Side-chain replacements in a nanobody designed against a Trm112 family protein

The target was a Trm112 family protein from Pirellulaceae.

Target sequence: MIDEKLLKWVRCPITGQNLHPADDSLLTALNEKISAGDLRDRSDQLVGESLQGGLVSENAEYLYPVRGGIPSLVADAAIELGD

Starting nanobody, numbered sequentially like the target: EVQLVESGGGVVQPGGSLRLSCVASRISLEFNIMAWYRQTPGNQRDWLATISSRGRESYADSVKGRFTVSRDNAKNTVYLQMNSLRPEDTALYYCRDFVYGYWGQGTLVTVSS

A model of the two together, with the target as the first chain:
Amino acid sequence: MIDEKLLKWVRCPITGQNLHPADDSLLTALNEKISAGDLRDRSDQLVGESLQGGLVSENAEYLYPVRGGIPSLVADAAIELGD
Amino acid sequence: EVQLVESGGGVVQPGGSLRLSCVASRISLEFNIMAWYRQTPGNQRDWLATISSRGRESYADSVKGRFTVSRDNAKNTVYLQMNSLRPEDTALYYCRDFVYGYWGQGTLVTVSS
């Protein structure tokens, strides 16, 4: 789990918005796509490892994977939600 | 077929209020993240408000304090309450889901004297 105190210091690298932890239901839906080989990040790389967590922009358009408590806060690693 | 259908748009004077509805069919909104956007001619869709599956609300600065997003999972519906409307709020308003990626058709809001 990411330290929630850090959330007030980090921003979405694409939009500048605050970030919030992803709900479990969203992670489940994304992990089903990962298992099916159907999820790509913004660099068009297949997401092959399941998500333990994610940080979601306020507009919900971008999710940044969190693995081992470490978020991938770069635009290329973002997952565009709603695909 | 899955559909998101917006309604409640219309013509209103500045300072007025409207309540938009977005009804989903063939998908459940209960565990979904829903958002409202608007679009003026020649521009990209602008994000306005998001409501998470657990009810957390987020707003763009341009509408904060005037617009309220809410959900009623029993009716499979998301709402946008728009108060203190201004001429610059004139736009086509869309709802969107983030789990399945559907958009509604849009409902037109015109704010003019």
């Amino acid at each position: 789990m990411i330290d929630e105190k850090l959330l007030k210091w980090v921003r979405c690298p694409i939009t500048g918005q605050n970030l919030h932890p992803a709900d479990d239901s969203l992670l489940t839906a994304l992990n089903e796509k990962i298992s099916a080989g159907d999820l790509r990040d913004r660099s068009d790389q297949l997401v092959g490892e399941s998500l333990q967590g994610g940080l979601v922009s306020e507009n919900a358009e971008y999710l940044y994977p969190v693995r081992g408590g470490i978020p991938s806060l770069v635009a290329d690693a973002a997952i565009e939600l709603g695909d | 077929e899955v559909q998101l259908v917006e309604s409640g748009g219309g013509v209103v004077q500045p300072g007025g209020s409207l309540r938009l509805s977005c009804v989903a069919s063939r998908i459940s909104l209960e565990f979904n993240i829903m958002a409202w956007y608007r679009q003026t001619p020649g521009n990209q869709r602008d994000w306005l408000a998001t409501i998470s599956s657990r009810g957390r609300e987020s707003y763009a600065d341009s509408v904060k304090g005037r617009f309220t997003v809410s959900r009623d999972n029993a009716k499979n519906t998301v709402y946008l309450q728009m108060n203190s409307l201004r001429p610059e709020d004139t736009a086509l308003y869309y709802c969107r889901d983030f789990v399945y990626g559907y958009w509604g058709q849009g409902t037109l809001v015109t704010v003019s004297s």

All structures and effects on binding described here were computed, not measured.

The first variant, Ser53Gln + Ser58Ala, was predicted to impair binding. In the starting nanobody, Ser53 of CDR2 hydrogen-bonded to target Asp23, and Ser58 lay against target Glu58. Glutamine may have reached too far to keep the bond, and alanine lacks a hydroxyl, but the variant had no reliable modelled position in which to check either idea. The starting design remained the parent sequence.

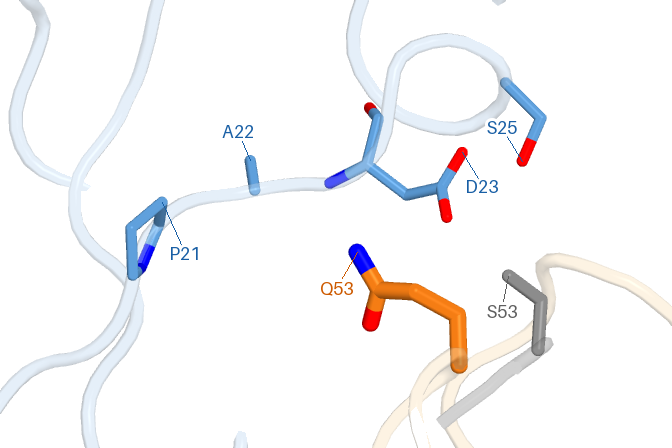
Ser53Gln near target Asp23 and Ser25, with the old side chain gray, the new one orange and target residues blue. Only one of the repeated predictions is pictured each time, with dashes for its possible hydrogen bonds; the text follows the consensus of the predictions, so the two can differ.

Arg56Thr + Asp97Asn gave a large predicted loss and was dropped. Arg56 in CDR2 had rested against target His20, while Asp97 in CDR3 only grazed target Gly82. The complex could not be modelled with confidence, though short threonine plausibly failed to span the distance to His20.

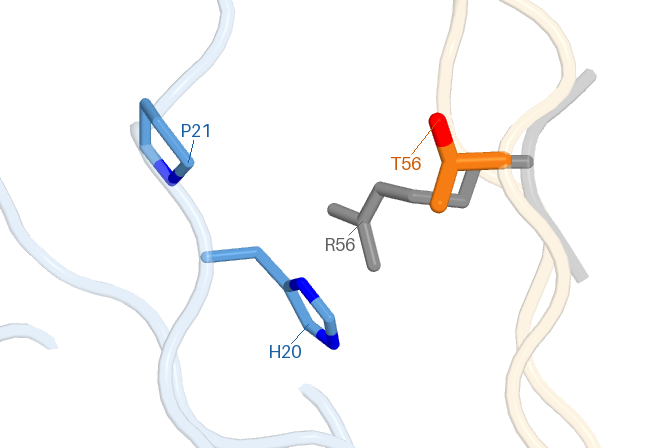
Arg56Thr beside target His20 and Pro21.

Ile33Trp + Ser52Trp was far less likely to bind, by the model. Ile33 in CDR1 had lightly touched target Leu26 and Ala60, and Ser52 in CDR2 just reached target Asp23. Light contact need not mean spare room, and two indole rings may have crowded the interface. No dependable complex emerged, and the parent was kept.

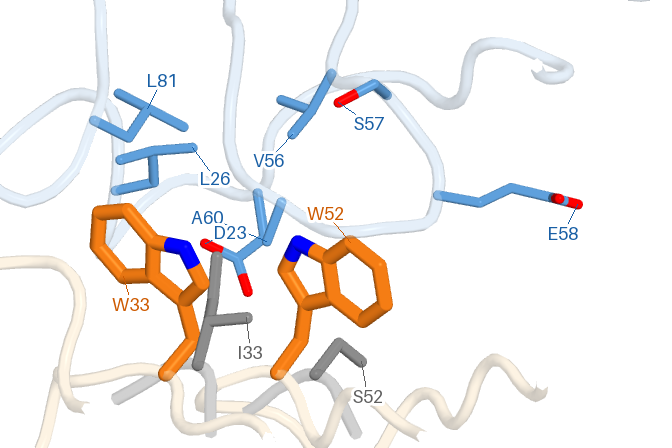
Ser52Trp and Ile33Trp among target Asp23, Leu26 and Ala60.

Phe31Ser + Thr50Ile was also predicted to impair binding severely and was discarded. Phe31 in CDR1 had packed against target Ser25 and bonded to it through its own backbone, while Thr50 in CDR2 hydrogen-bonded to the backbone of target Glu58. Serine offers little packing surface and isoleucine has no hydroxyl, so either could explain the lack of a settled binding position.

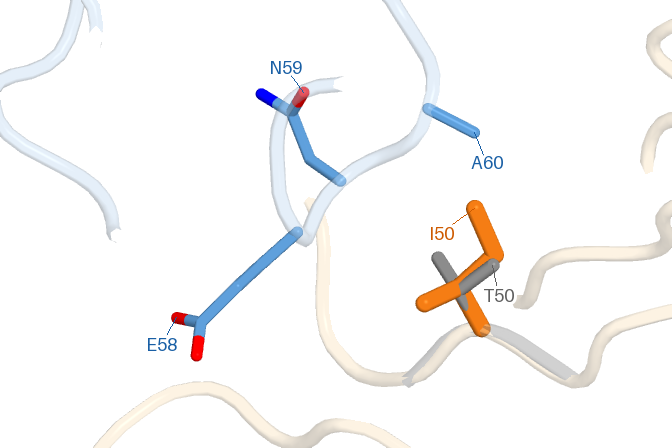
Thr50Ile near target Glu58, Asn59 and Ala60, with the variant overlaid on the parent's pose.

With Ile33Ser + Thr50Ser, the predicted loss was again large, and the parent stood. Serine could in principle have preserved the bond from Thr50 to the target Glu58 backbone, but the model found no convincing complex. The threonine methyl may have mattered, or the nonpolar side chain at 33 facing target Leu26 and Ala60.

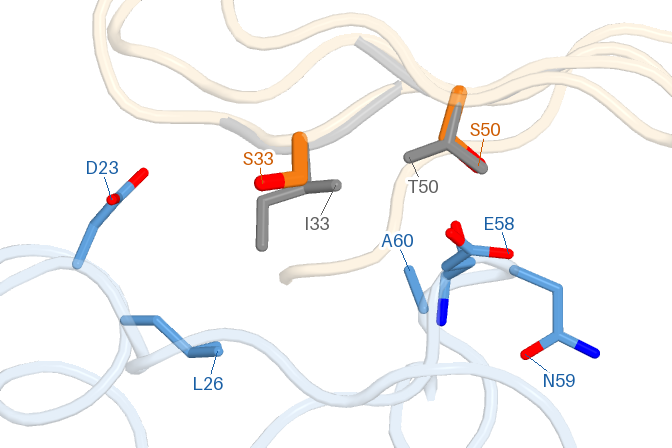
Thr50Ser and Ile33Ser near target Leu26, Glu58 and Ala60, overlaid on the parent's pose.

Ile33Val + Arg54Ser produced a large predicted gain and became the parent sequence. Val33 kept the light contact with target Leu26 and Ala60. In CDR2, Arg54 had only skimmed target Asp23 and Asp24, whereas Ser54 hydrogen-bonded to Asp23 through both backbone and side chain. Nearby, binder Ser52 gained a bond to Asp23 and Ser53 one to target Ser25, while Val99 in CDR3 came to pack against target Ala29. Short hydroxyl side chains and backbone amides can cradle a carboxylate, which probably suited Asp23 better than a long, mobile arginine, although the two replacements were not tested separately.

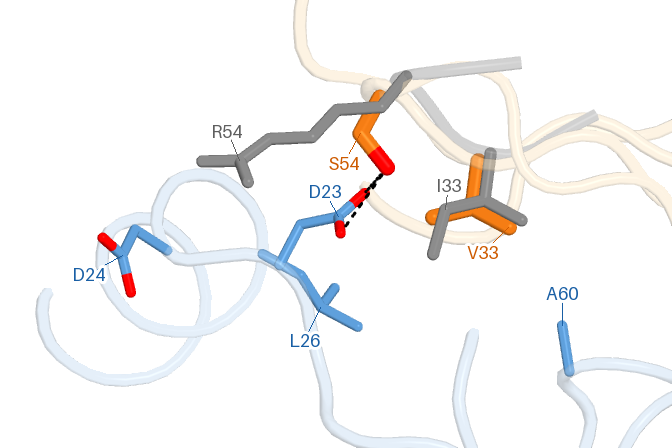
Arg54Ser and Ile33Val with target Asp23, Asp24, Leu26 and Ala60.

Thr50Gly + Phe98Arg was predicted to weaken binding greatly and was not retained. Phe98 in CDR3 had packed against target Ala60, Glu61 and Leu81 and shared a backbone-to-backbone hydrogen bond with Gly82. Arginine was probably a poor substitute on this partly nonpolar patch, and glycine removed the hydroxyl that bonded to target Glu58. The variant's placement was left uncertain.

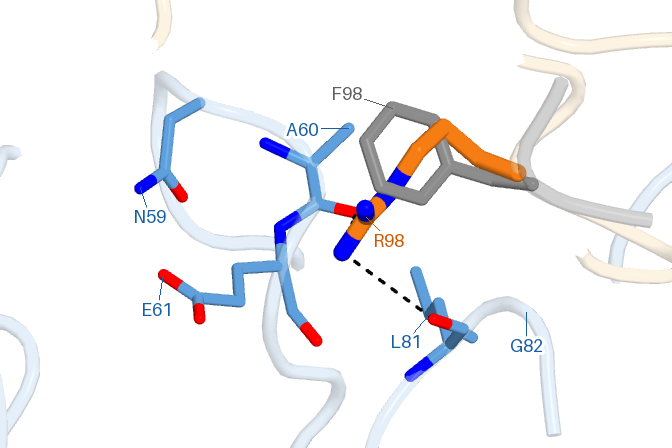
Phe98Arg beside target Ala60, Glu61, Leu81 and Gly82.

The model rated Phe31Trp + Gly101Ser much less likely to bind, so the parent was unchanged. Phe31 had lain against target Ser25, and Gly101 in CDR3 had just met target Gly82. Both replacements added bulk, and losing glycine may have restricted the loop, but no trustworthy complex was available to show this.

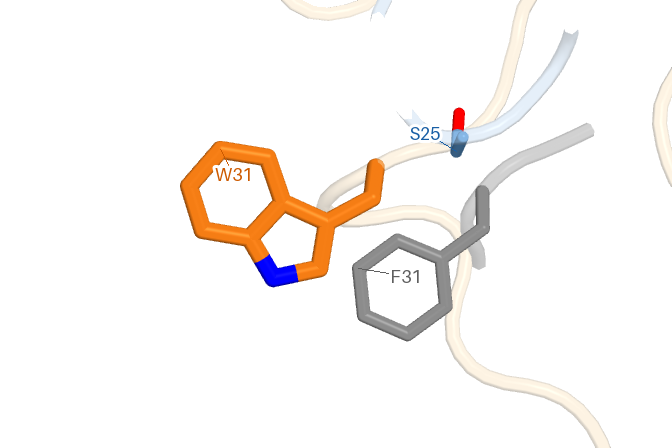
Ser58Asp is not involved in this view of Phe31Trp beside target Ser25.

Ser58Asp alone caused a large predicted loss and was set aside. Binder Ser58 had packed against target Glu58, so the replacement put one carboxylate next to another. Charge repulsion is the likely reason that no confident complex formed.

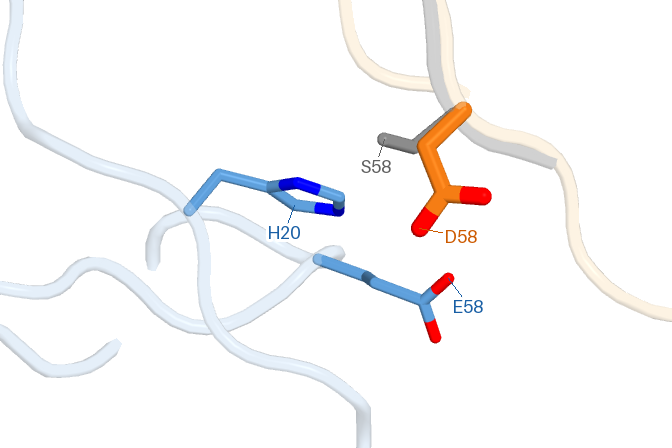
Ser58Asp near target His20 and Glu58, overlaid on the parent's pose.

Ser52Asn, another single replacement, was predicted to impair binding sharply and was not kept. Ser52 had hydrogen-bonded to target Asp23. Asparagine can also donate hydrogen bonds, but its longer, planar amide may not have fitted the close arrangement around that residue. The model could not place the variant reliably.

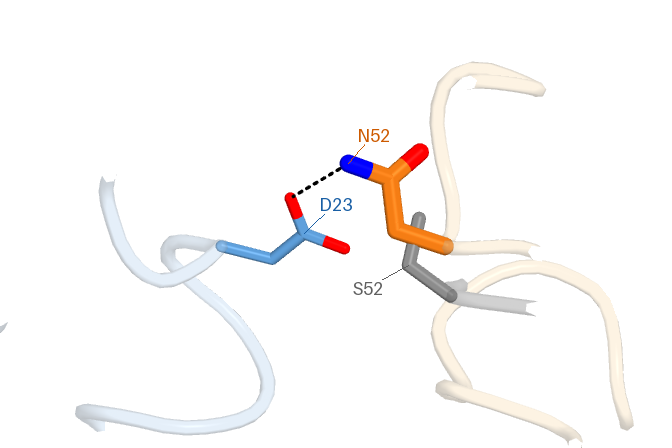
Ser52Asn beside target Asp23.

A large predicted loss followed Arg96Ser, which was likewise dropped. Arg96 in CDR3 had bonded to the backbone of target Leu81 in the starting design, but in the current parent it only brushed Glu61, Leu81 and Gly82. Such slight contacts did not explain the loss of a defined complex. Its positive charge may have complemented this acidic region, or its side chain may have supported the loop.

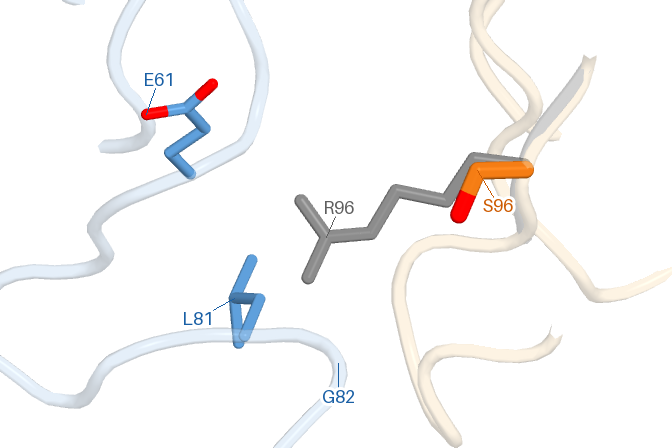
Arg96Ser near target Glu61, Leu81 and Gly82, overlaid on the parent's pose.

Phe31Gln + Ser52Thr was predicted to improve binding and became the parent sequence. Gln31 kept both the packing and the backbone hydrogen bond with target Ser25, so an aromatic ring was not required there. Thr52 only touched target Asp23, giving up the bond that serine had made, and binder Arg56 lost a hydrogen bond to target His20. The contacts therefore did not account for the gain, and neither replacement could be credited alone.

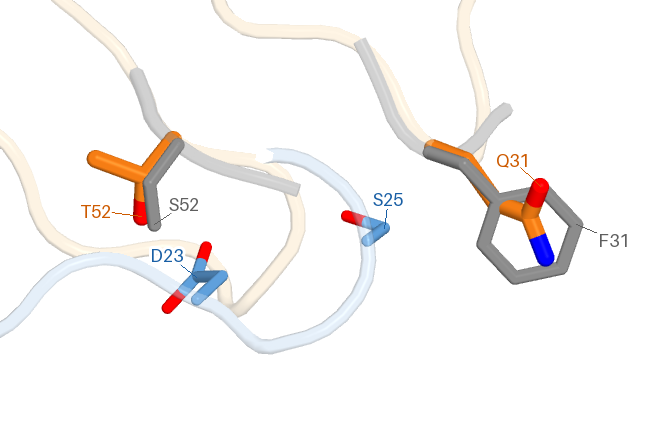
Phe31Gln and Ser52Thr with target Asp23 and Ser25.

Ser54Lys + Arg56Tyr was far less likely to bind, by the model, and was rejected. Tyr56 still packed against target His20, but Lys54 made no consistent contact, forfeiting both bonds from Ser54 to target Asp23. Also lost were the packing of Gln31 and the bond of Ser53 with target Ser25, and a bond from the Val99 backbone to target Lys33. As with the original Arg54, a long positive side chain seemed to serve Asp23 less well than serine, despite the opposite charges.

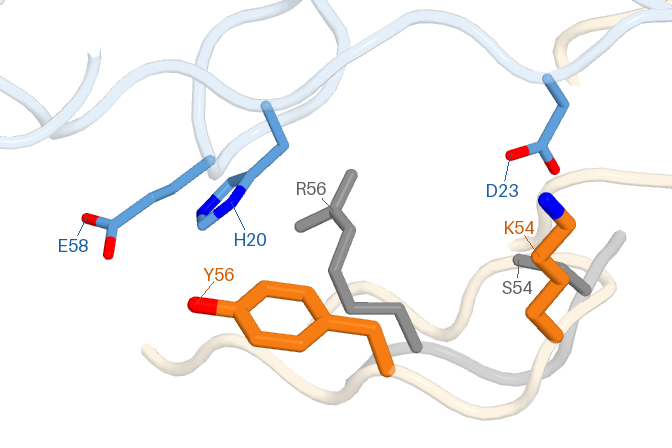
Arg56Tyr and Ser54Lys with target His20, Asp23 and Glu58.

For Phe98Trp + Val99Trp, the model predicted a large loss, and the parent was retained. Phe98 had fitted against target Ala60, Glu61 and Leu81, while Val99 packed on the helical Ala29 and bonded through its backbone to Lys33. Adjacent tryptophans were probably too bulky for these close contacts, and no credible binding position was found.

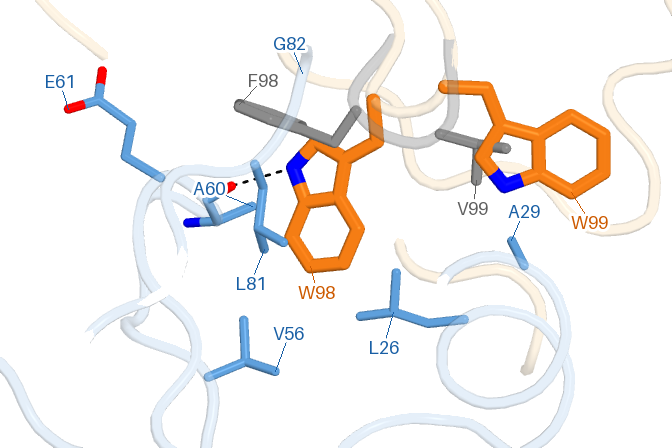
Phe98Trp and Val99Trp among target Ala29, Ala60, Glu61 and Leu81.

Ser58Phe gave a predicted gain and was carried forward as the parent sequence. Serine had packed only against target Glu58, whereas phenylalanine reached both Glu58 and His20. An uncharged ring can lie along the glutamate's methylene groups and against the histidine without the repulsion expected of aspartate. Since nothing else was replaced, the gain belonged to this position.

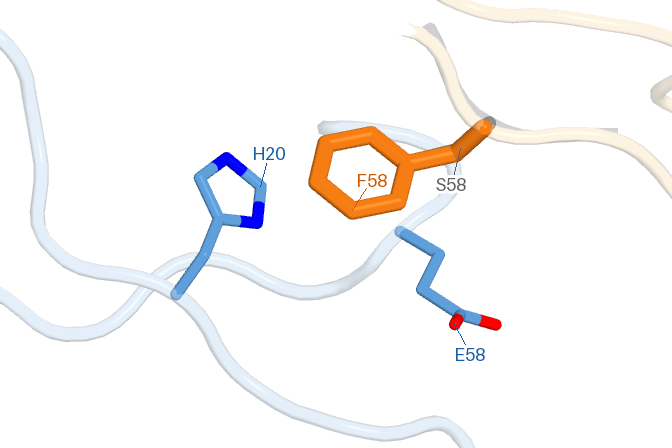
Ser58Phe with target His20 and Glu58.

Thr52Ser + Asp97Tyr was predicted to impair binding greatly and was discarded. Thr52 had lightly touched target His20 and Asp23, and Asp97 was at the edge of target Gly82. The variant had no well-defined complex. Because earlier parents had accommodated Ser52, suspicion fell more on Tyr97, which may have disturbed CDR3.

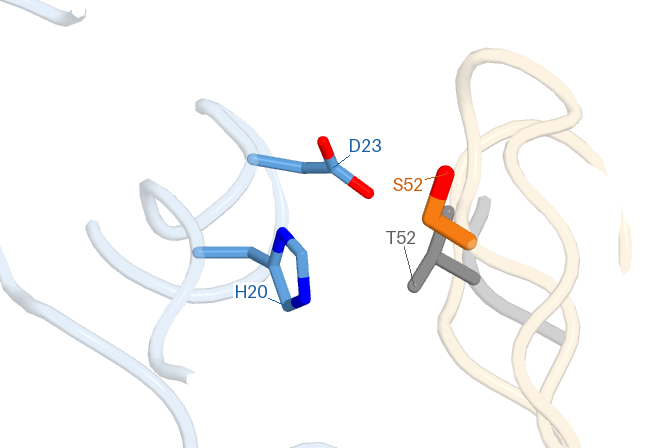
Thr52Ser near target His20 and Asp23.

Val33Ala + Thr52Tyr brought a large predicted loss, leaving the parent in place. Ala33 still grazed target Ala60 but no longer reached Leu26. Unlike the lightly engaged threonine, Tyr52 packed against target His20, Leu26, Val56 and Ala60, and hydrogen-bonded to His20 and the backbones of Ser57 and Ala60. However, binder Thr50 shifted its backbone partner from target Glu58 to Asn59, and the backbones of binder Gln31 and Ser53 lost their bonds to Ser25 and Asp23, respectively. The tyrosine appeared to gain its contacts by displacing better ones.

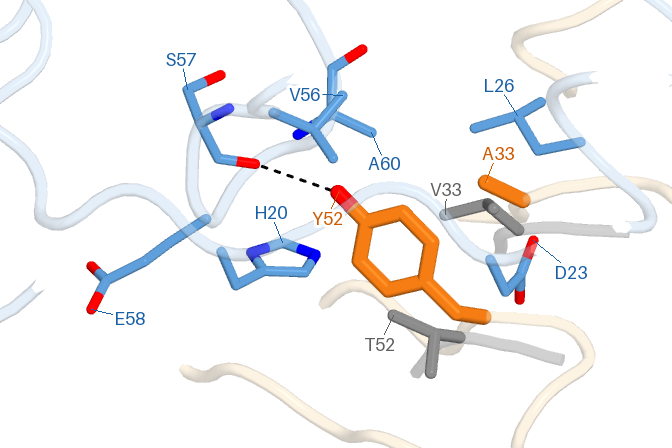
Thr52Tyr and Val33Ala among target His20, Leu26, Val56, Ser57 and Ala60.

Gln31Asn + Arg96Gln was much less likely to bind, by the model, and was not adopted. Gln31 had packed against and bonded to target Ser25, while Arg96 skirted target Glu61 and Leu81 through Asp83. No reliable complex was obtained. Asparagine may have been too short, but removing the arginine was a plausible cause, given the result with Arg96Ser.

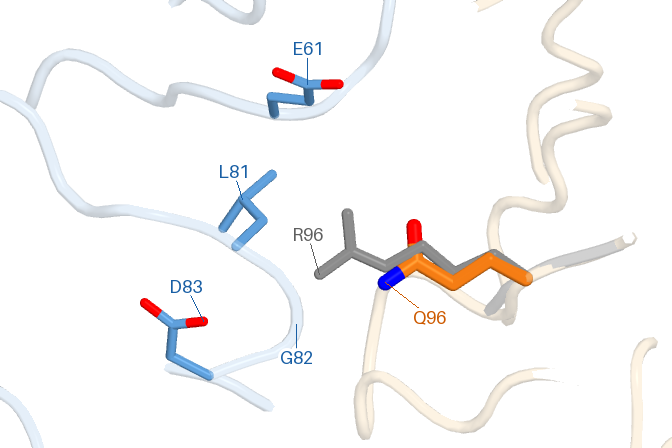
Arg96Gln near target Glu61, Leu81, Gly82 and Asp83, overlaid on the parent's pose.

The best design overall carried Phe31Gln + Ile33Val + Ser52Thr + Arg54Ser + Ser58Phe. It had a confidently modelled interface and a large predicted gain over the starting nanobody.

Final sequence: EVQLVESGGGVVQPGGSLRLSCVASRISLEQNVMAWYRQTPGNQRDWLATITSSGREFYADSVKGRFTVSRDNAKNTVYLQMNSLRPEDTALYYCRDFVYGYWGQGTLVTVSS

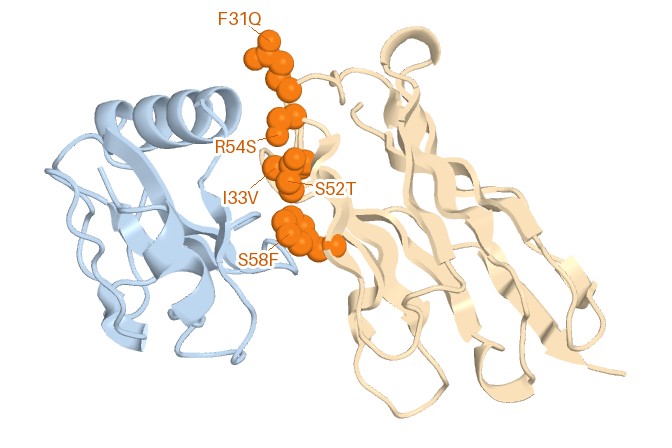
The final complex, with the target pale blue, the binder pale orange and side chains that differ from the start as orange spheres.

The predictions favored a binder that gripped target Asp23 and Ser25 with short hydroxyl side chains and backbone hydrogen bonds, supplied by Ser53 and Ser54, with Gln31 against Ser25. Target His20 and Glu58 were best covered by an uncharged aromatic ring at binder position 58, flanked by Arg56 on His20 and the Thr50 hydroxyl on the Glu58 backbone. In CDR3, the favored arrangement had Phe98 on target Ala60, Glu61 and Leu81 with its backbone bonded to Gly82, and compact Val99 at target Ala29 and Lys33. Framework Trp47 on target Glu58 and Asn59, and Tyr37 bonded to Glu61, completed the interface but were never varied.

The predictions also favored valine at binder position 33, serine or threonine at 52, and keeping Arg96 despite its slight contact. They weighed against aspartate at 58, asparagine at 52 and, from paired replacements only, long positive side chains at 54 and added bulk at 33, 52, 98 and 99. Extra contact was favored where it left the existing hydrogen bonds around target Asp23, Ser25 and Glu58 intact.